# Nanobody design against a MazG domain protein

The target is the NTP pyrophosphohydrolase MazG putative catalytic core domain-containing protein from Candidatus Woesebacteria bacterium.

Target sequence: MNNLQQIWEKQKSFQKNFFDPENISEEERIKLTKEYILSVHRELGEILNVIPWKLHRANTKEYNKEHVQEEIIDTFKFLLNICILQGLTPESFEELFYKKSEIVEKRYADEMGENSKQLKLPFIENE

Starting nanobody, numbered sequentially along the chain: DVQLVESGGGLVQPGGSLRLSCAASESISSIDVMAWYRQGPGEQRELVAVIFGGGVTLYADSVKGRFTISRDNAKNMVYLLMSNLRPEDTAVYYCNRNGKEPWGQGTQVTVSS

The predicted pose of the binder on its target:
Amino acid sequence: MNNLQQIWEKQKSFQKNFFDPENISEEERIKLTKEYILSVHRELGEILNVIPWKLHRANTKEYNKEHVQEEIIDTFKFLLNICILQGLTPESFEELFYKKSEIVEKRYADEMGENSKQLKLPFIENE
Amino acid sequence: DVQLVESGGGLVQPGGSLRLSCAASESISSIDVMAWYRQGPGEQRELVAVIFGGGVTLYADSVKGRFTISRDNAKNMVYLLMSNLRPEDTAVYYCNRNGKEPWGQGTQVTVSS
């Protein structure tokens, strides 16, 4: 099992202490996804609270990078719960990540201009 | 830093009920995830109940149907109503914000005849 699969399985195992994410109603899935989204927003605020963003003052303390990293991981764990509830697997996550990366990179490429200026949905290969 | 003070523990007979309270020293964000944990003698601290900012609750299987978590954001309070208590519920109970430091001293619940 690769590293991404191990991370996914660890997070699924934690959720299973309270409910089975593969055996809940659509209504429950939506409610829990909304709660996890709110939790992500809260955790983003925690990251801001530990980053010294008021740099106009005299520097009196060095911020704690380890604490920042811990808050980032807390945020990511809630995002991972959303991924699991919405049916992403380690495999489909990787596939979608690289597909989205390619789409974004093509948009920034200045290869023609004229016929590429229209916004188009990427086609999805059937196989 | 928000301090959380647990209270309401005590000695109770099997089948009895207790209501634990958790008072915050400062405002708790209405979107904070709040939880109750417990630690039995010689055991690791375990999560038993969660309440999300939107009001959804989750319970460990061992307490499901017997414990009820609730919150009163206006009063900065979190509660745990425990009913049909069993000897295995004996533990120190802690209120906490999503597993983060700092932890309070907890409140002892002892279920014994």
């Amino acid at each position: 099992m690769n590293n991404l699969q191990q991370i996914w399985e660890k997070q699924k195992s934690f959720q299973k202490n309270f409910f089975d994410p593969e055996n809940i109603s659509e209504e429950e899935r939506i409610k829990l996804t909304k709660e996890y989204i709110l939790s992500v927003h809260r955790e983003l605020g925690e990251i801001l609270n530990v980053i010294p963003w008021k740099l106009h003052r005299a520097n009196t303390k060095e911020y704690n990078k380890e604490h920042v990293q811990e808050e980032i991981i807390d945020t990511f764990k809630f995002l991972l719960n959303i991924c699991i509830l919405q049916g992403l697997t380690p495999e489909s996550f990787e596939e979608l990540f690289y597909k989205k990366s390619e789409i974004v990179e093509k948009r920034y490429a200045d290869e023609m201009g004229e016929n590429s200026k229209q916004l188009k949905l990427p086609f999805i290969e059937n196989e | 830093d928000v301090q959380l003070v647990e209270s309401g523990g005590g000695l109770v007979q099997p089948g009895g009920s207790l209501r634990l309270s958790c008072a915050a020293s400062e405002s708790i964000s209405s979107i904070d995830v709040m939880a109750w944990y417990r630690q039995g003698p010689g055991e690791q601290r375990e999560l038993v109940a969660v309440i999300f900012g939107g009001g959804v609750t989750l319970y460990a299987d061992s307490v499901k149907g017997r414990f009820t978590i609730s919150r009163d954001n206006a009063k900065n309070m979190v509660y745990l109503l425990m009913s049909n208590l069993r000897p295995e519920d004996t533990a120190v109970y802690y209120c906490n914000r999503n597993g983060k430091e700092p932890w309070g001293q907890g409140t002892q619940v002892t279920v014994s005849s």

All structures and binding outcomes here are computed predictions, not measurements.

## CDR1 and CDR2 along the target's E35 helix

The first mutant pairs V33M with G55P and is computed to be favorable relative to the starting nanobody. In CDR1, V33 only grazes target S39 and F78, whereas the longer methionine packs against F78. In CDR2, proline has no amide hydrogen to donate, and the backbone hydrogen bonds from binder positions 55 and 56 to target E35 disappear. Binder I31 and N98 gain hydrogen bonds to target R42, while binder D32 loses its salt bridge there. The new packing may outweigh the losses, though neither swap is tested alone. This mutant becomes the current lead.

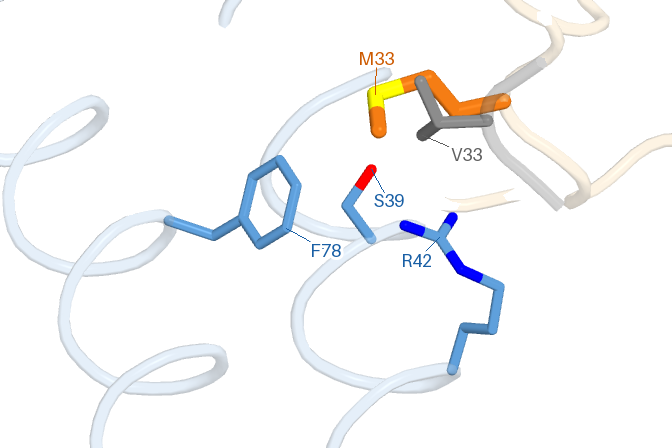
V33M beside target S39, R42 and F78, with the old side chain in gray, the new one in orange and target residues in blue. Each close-up shows one of several predicted models, with close polar atoms joined by dashes; the text follows the consensus of the predictions, so the two can differ.

Adding D32S and F52L is computed to be strongly unfavorable. Binder S32 reaches target S39 and F78 and hydrogen bonds to E43, and L52 rests on target E35 and Y36 as the phenylalanine does. However, binder V56 and L58 both lose their packing on target L32, and I31 loses its packing on target R42, which may cost more than the new contacts supply. Neither swap is kept.

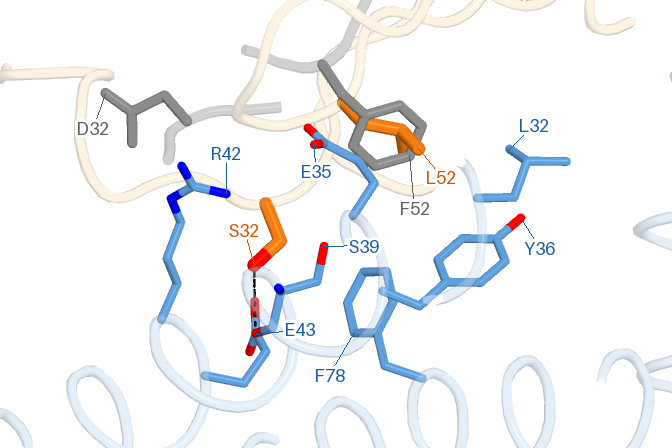
D32S and F52L with target E35, Y36, S39, E43 and F78.

I31Y with F52L is also computed to be highly unfavorable. In the current lead, I31 lies against target L38 and R42, and F52 against target E35 and Y36. The mutant cannot be placed reliably on the target, so its contacts are unknown. F52L is common to this mutant and the previous one, which makes it a suspect.

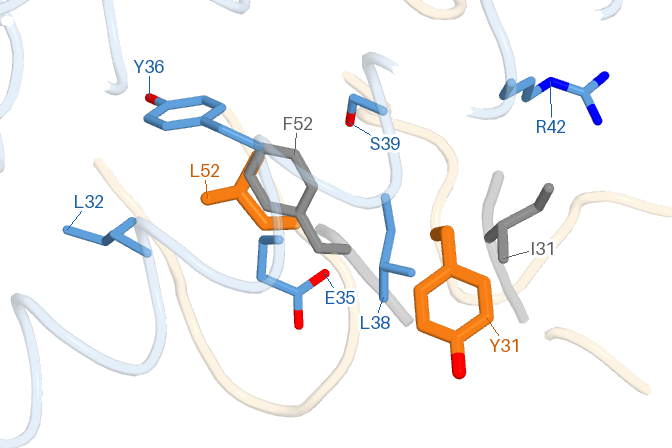
I31Y and F52L near target E35, Y36, L38 and R42.

For F52R with V56H, the computed effect is very unfavorable, again without a dependable pose. Binder V56 normally sits against target K31, L32 and E35, next to the surface F52 covers. More polar side chains probably suit this patch poorly, even though arginine could in principle pair with the glutamate.

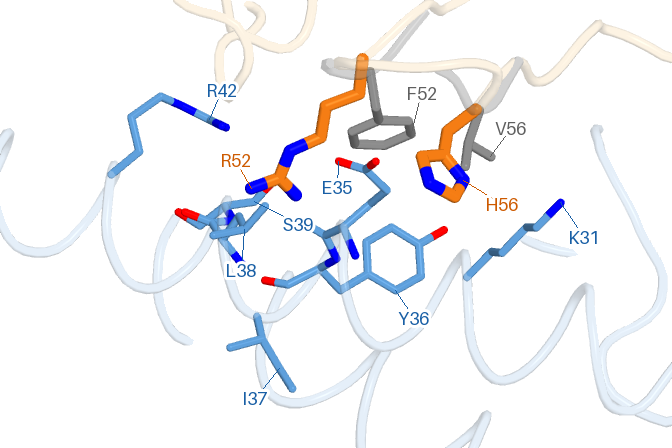
F52R and V56H overlaid on the current lead's pose, near target K31, E35 and Y36.

D32H alone is computed to be favorable and joins the current lead. The aspartate only brushes target R42, while the histidine packs against target E35, L38 and S39 and hydrogen bonds to both the side chain and backbone of E35. A ring that can donate hydrogen bonds plausibly fits beside a glutamate better than another acid does. Target R42 also changes partners, giving up hydrogen bonds to binder I31 and N98 for a salt bridge with E26 and hydrogen bonds with S30.

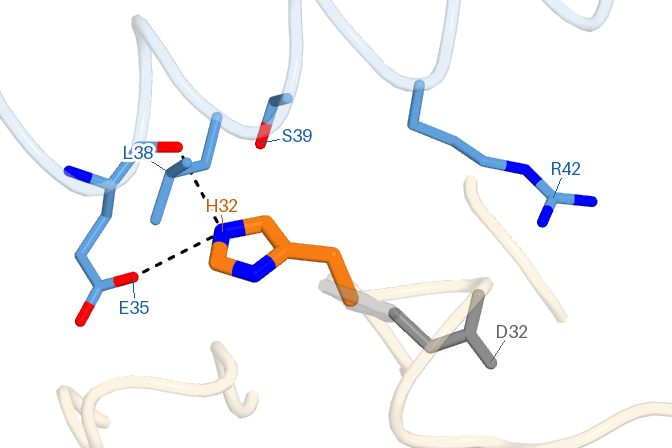
D32H among target E35, L38, S39 and R42.

## The target's F18 patch and the loop contacts at E35 and R42

Together, V56P and L58A are computed to be strongly unfavorable, and no reliable pose emerges. In the current lead, V56 covers target L32 and E35, and L58 sits on the hydrophobic group of target F18, F19 and L32. Alanine may be too short to reach that group, and proline may distort the loop.

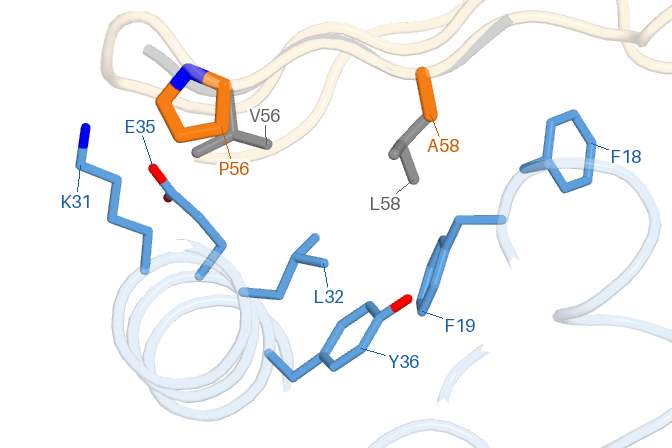
V56P and L58A laid onto the current lead's pose, with target F18, F19, L32 and E35.

The mutant carrying G54L and L58F is likewise computed to be very unfavorable. It adds bulk both where the G54 backbone bonds to target E35 and where L58 meets the hydrophobic patch. Crowding is a possible cause, but the placement is too uncertain to show it.

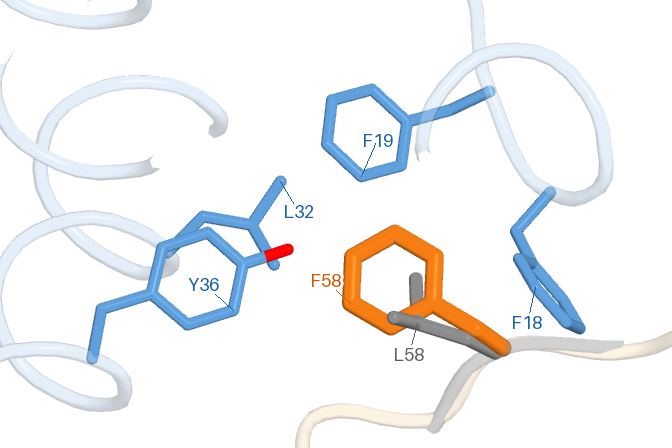
L58F superimposed on the current lead's pose, beside target F18, F19, L32 and Y36.

Combining S30G with Y59K is computed to be highly unfavorable. Glycine keeps the backbone hydrogen bond to target R42 but lacks the hydroxyl that also bonds to it. Binder position 59 only skims target N17 and F18 with either side chain. Binder E26 and I31 lose their hold on target R42, and G54 its bond to target E35, suggesting that both loops loosen.

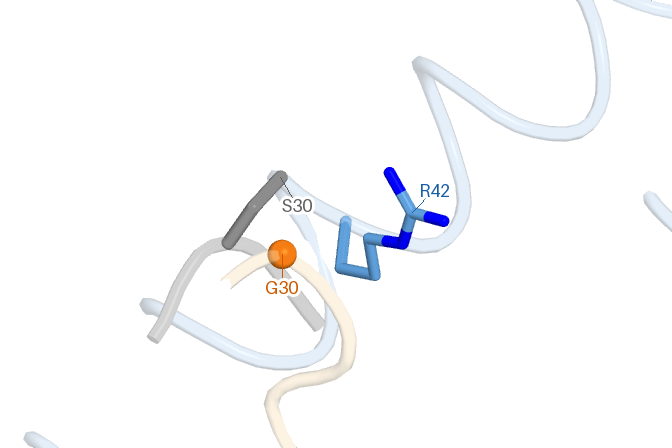
S30G next to target R42.

E26Q plus G53L is computed to be strongly unfavorable too. Neutral glutamine cannot keep the salt bridge to target R42 and finds no stable contact, and the S30 side-chain bond and I31 packing on that arginine also vanish. Binder position 53 hardly meets target E35 before or after, so the contacts say little about the leucine's share.

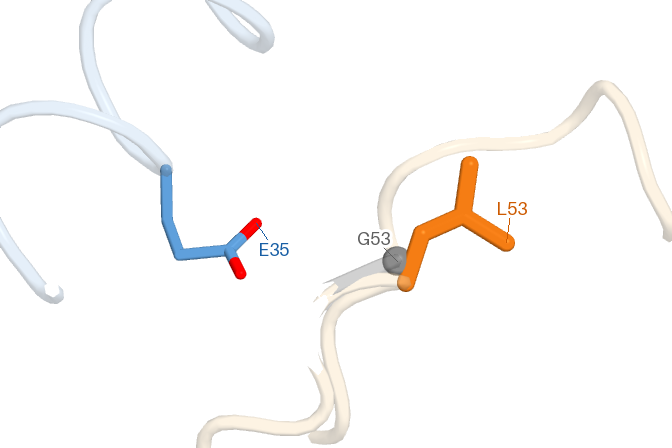
G53L next to target E35.

With P55G and Y59F, the computed change is favorable, and both swaps enter the current lead. The return to glycine brings back the backbone hydrogen bonds from binder positions 55 and 56 to target E35. F59 stays at the fringe of target N17 and F18, as the tyrosine does. The restored bonds are the likelier explanation, although the swaps are not separated.

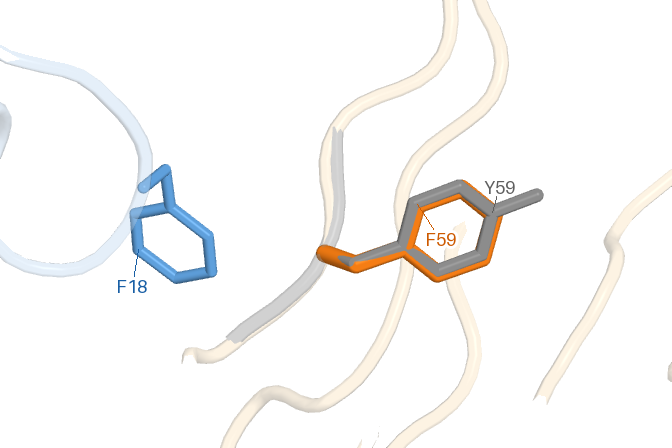
Y59F beside target F18.

## The target's charged cluster and its E35–Y36 surface

I31L with N98D is computed to be very unfavorable. In CDR3, N98 hydrogen bonds to target E43 and packs against F78, whereas the aspartate forms a salt bridge with target R42 instead. Binder position 31 trades packing on that arginine for a backbone bond, and binder E26 and S30 lose their bonds to it. The new acid may be repelled by target E43 and draw R42 away from these partners.

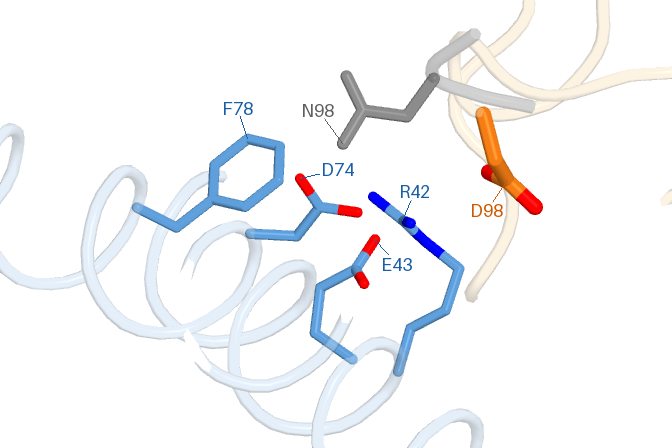
N98D among target R42, E43, D74 and F78.

On its own, F52N is computed to be highly unfavorable, leaving no trustworthy pose. This mutant isolates binder position 52. A small polar amide apparently cannot replace the broad ring that lies across target E35 and Y36.

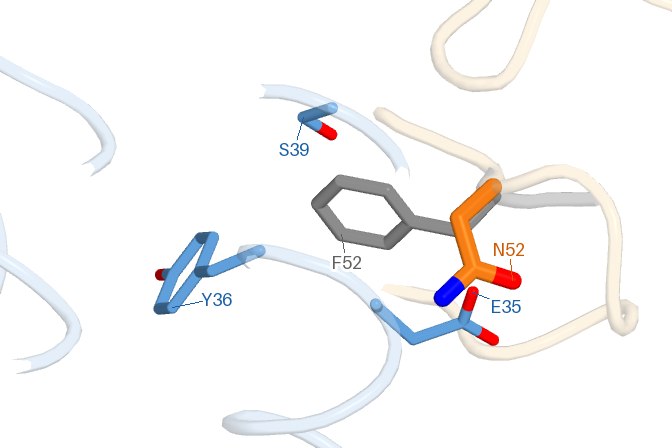
F52N overlaid on the current lead's pose, with target E35, Y36 and S39.

The single swap K100R is computed to be strongly unfavorable. Both side chains form salt bridges with target E43, E71 and D74 and pack against E46, so the local contacts do not explain the result. Elsewhere, target R42 loses its salt bridge to binder E26 and its bond to the S30 side chain, perhaps because the bulkier arginine shifts the nanobody.

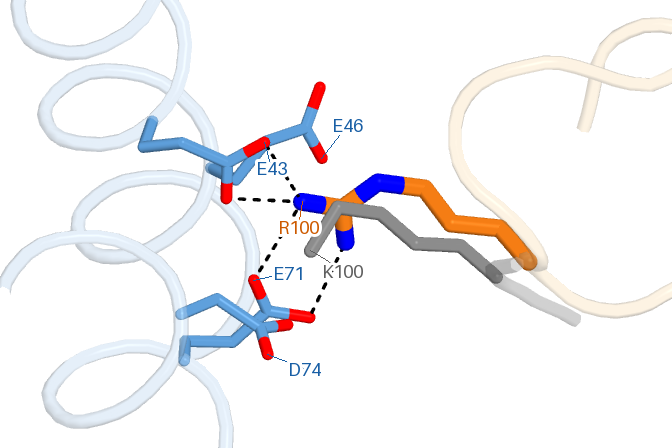
K100R with target E43, E46, E71 and D74.

Pairing I31L with G54S is computed to be unfavorable. The leucine makes only glancing contact with target R42, where isoleucine packs. S54 bonds to target E35 through its side chain in place of the backbone, and the neighboring G55 bond is lost. Binder A60 gains packing on target F18, but that seems not to offset V56 leaving target L32 and the S30 side chain releasing target R42.

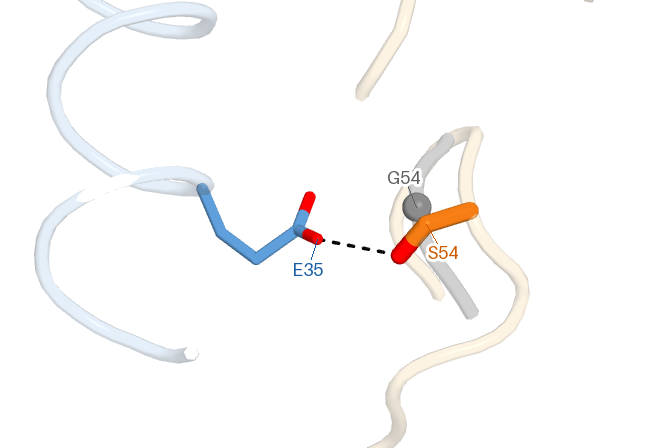
G54S beside target E35.

For F52H and K100L together, the computed outcome is very unfavorable, with no convincing placement. Leucine cannot form the lysine's salt bridges to target E43, E71 and D74, and histidine offers target E35 and Y36 a smaller, more polar ring. Either swap could be responsible.

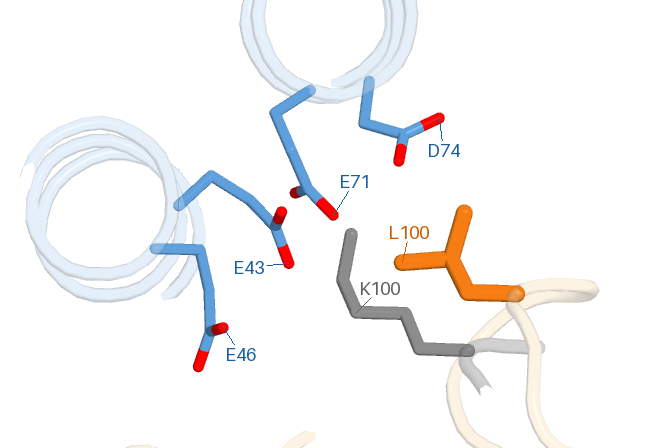
K100L near target E43, E46, E71 and D74.

E26W is computed to be unfavorable. The tryptophan makes no lasting contact, the salt bridge to target R42 is gone, and binder S30 loses its hydrogen bonds to the same residue. The glutamate may help hold that arginine within reach of CDR1.

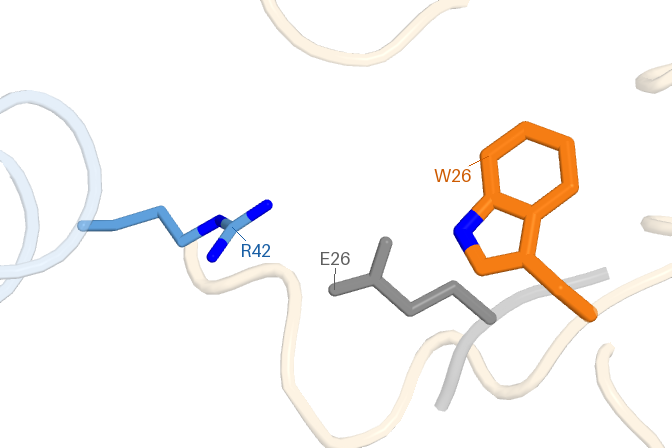
E26W beside target R42.

Introducing K100H is computed to be highly unfavorable. Histidine hydrogen bonds to target E43 and E71, but the lysine's salt bridges and its packing on target E46 are lost, as are the bonds from binder E26 and S30 to target R42. A shorter, mostly neutral side chain is probably a poor match for so acidic a site.

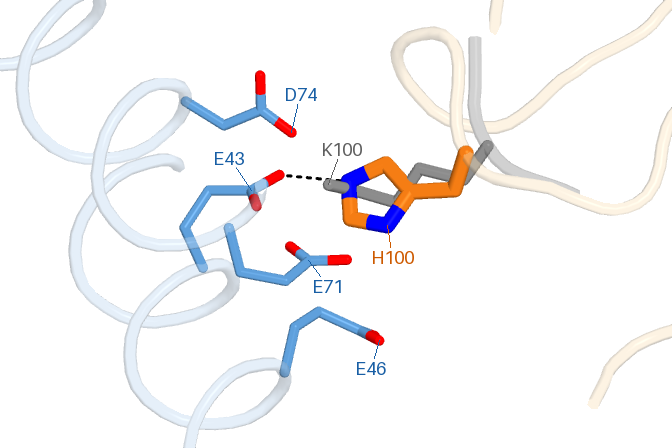
K100H among target E43, E46, E71 and D74.

F52P with G54F is computed to be strongly unfavorable and yields no reliable pose. Proline removes the aromatic ring from target E35 and Y36, and both swaps could reshape the turn in which binder G54 bonds to target E35.

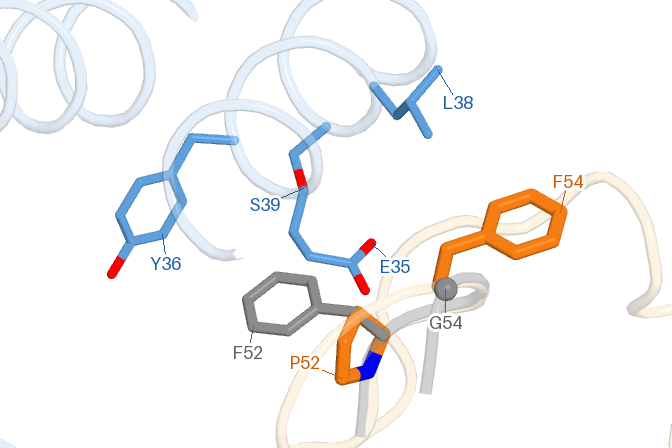
F52P and G54F laid onto the current lead's pose, near target E35, Y36, L38 and S39.

G54E is computed to be about neutral, and the current lead stays as it is. The glutamate keeps the backbone hydrogen bond to target E35 and adds packing on target E35 and L38. Repulsion between the acids may cancel that gain, but the position evidently has room for a side chain.

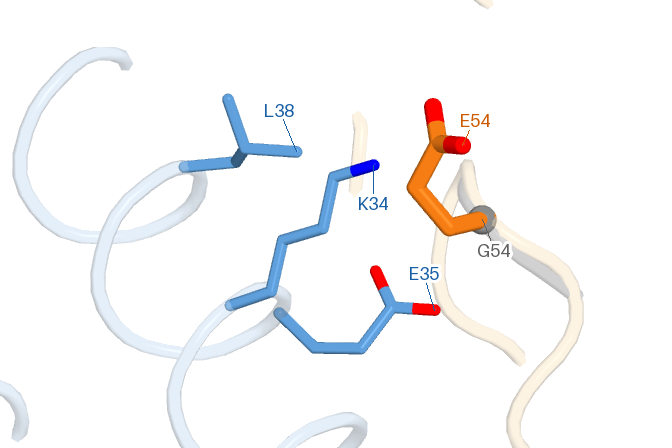
G54E with target K34, E35 and L38.

## The whole interface

The best design carries D32H, V33M and Y59F, with position 55 back at glycine. It is computed to be far more favorable than the starting nanobody, and its interface is predicted with confidence.

Final sequence: DVQLVESGGGLVQPGGSLRLSCAASESISSIHMMAWYRQGPGEQRELVAVIFGGGVTLFADSVKGRFTISRDNAKNMVYLLMSNLRPEDTAVYYCNRNGKEPWGQGTQVTVSS

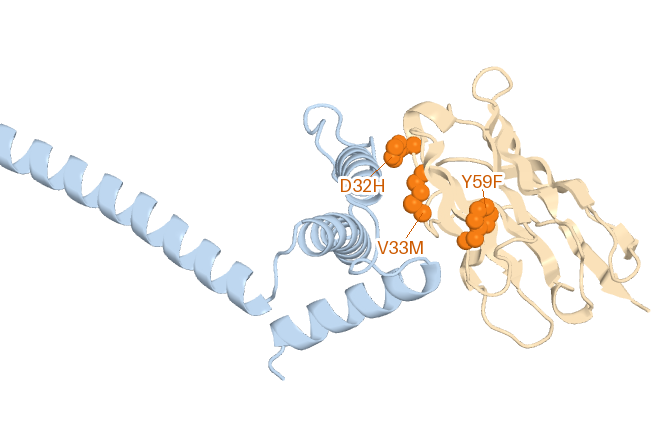
The final complex, with the target in pale blue, the binder in pale orange and side chains that differ from the start as orange spheres.

The predictions favor a binder that surrounds target E35 with histidine at position 32, phenylalanine at 52 and a backbone free to hydrogen bond at 54 to 56. They also favor lysine at 100 for the acidic cluster of target E43, E71 and D74, and glutamate at 26 for target R42. On the weaker evidence of paired swaps, they favor hydrophobic M33 on target F78, V56 and L58 across the patch of target F18, F19 and L32, S30 and I31 at target R42, and neutral N98 beside target E43.

The predictions argue against replacing F52, removing the charge at 26, or exchanging K100, even for arginine. Proline in the CDR2 turn and an acid at 98 also look best avoided. Many unfavorable mutants lose contacts away from the swap itself, especially at target R42, so a new contact should be weighed against what the rest of the interface gives up.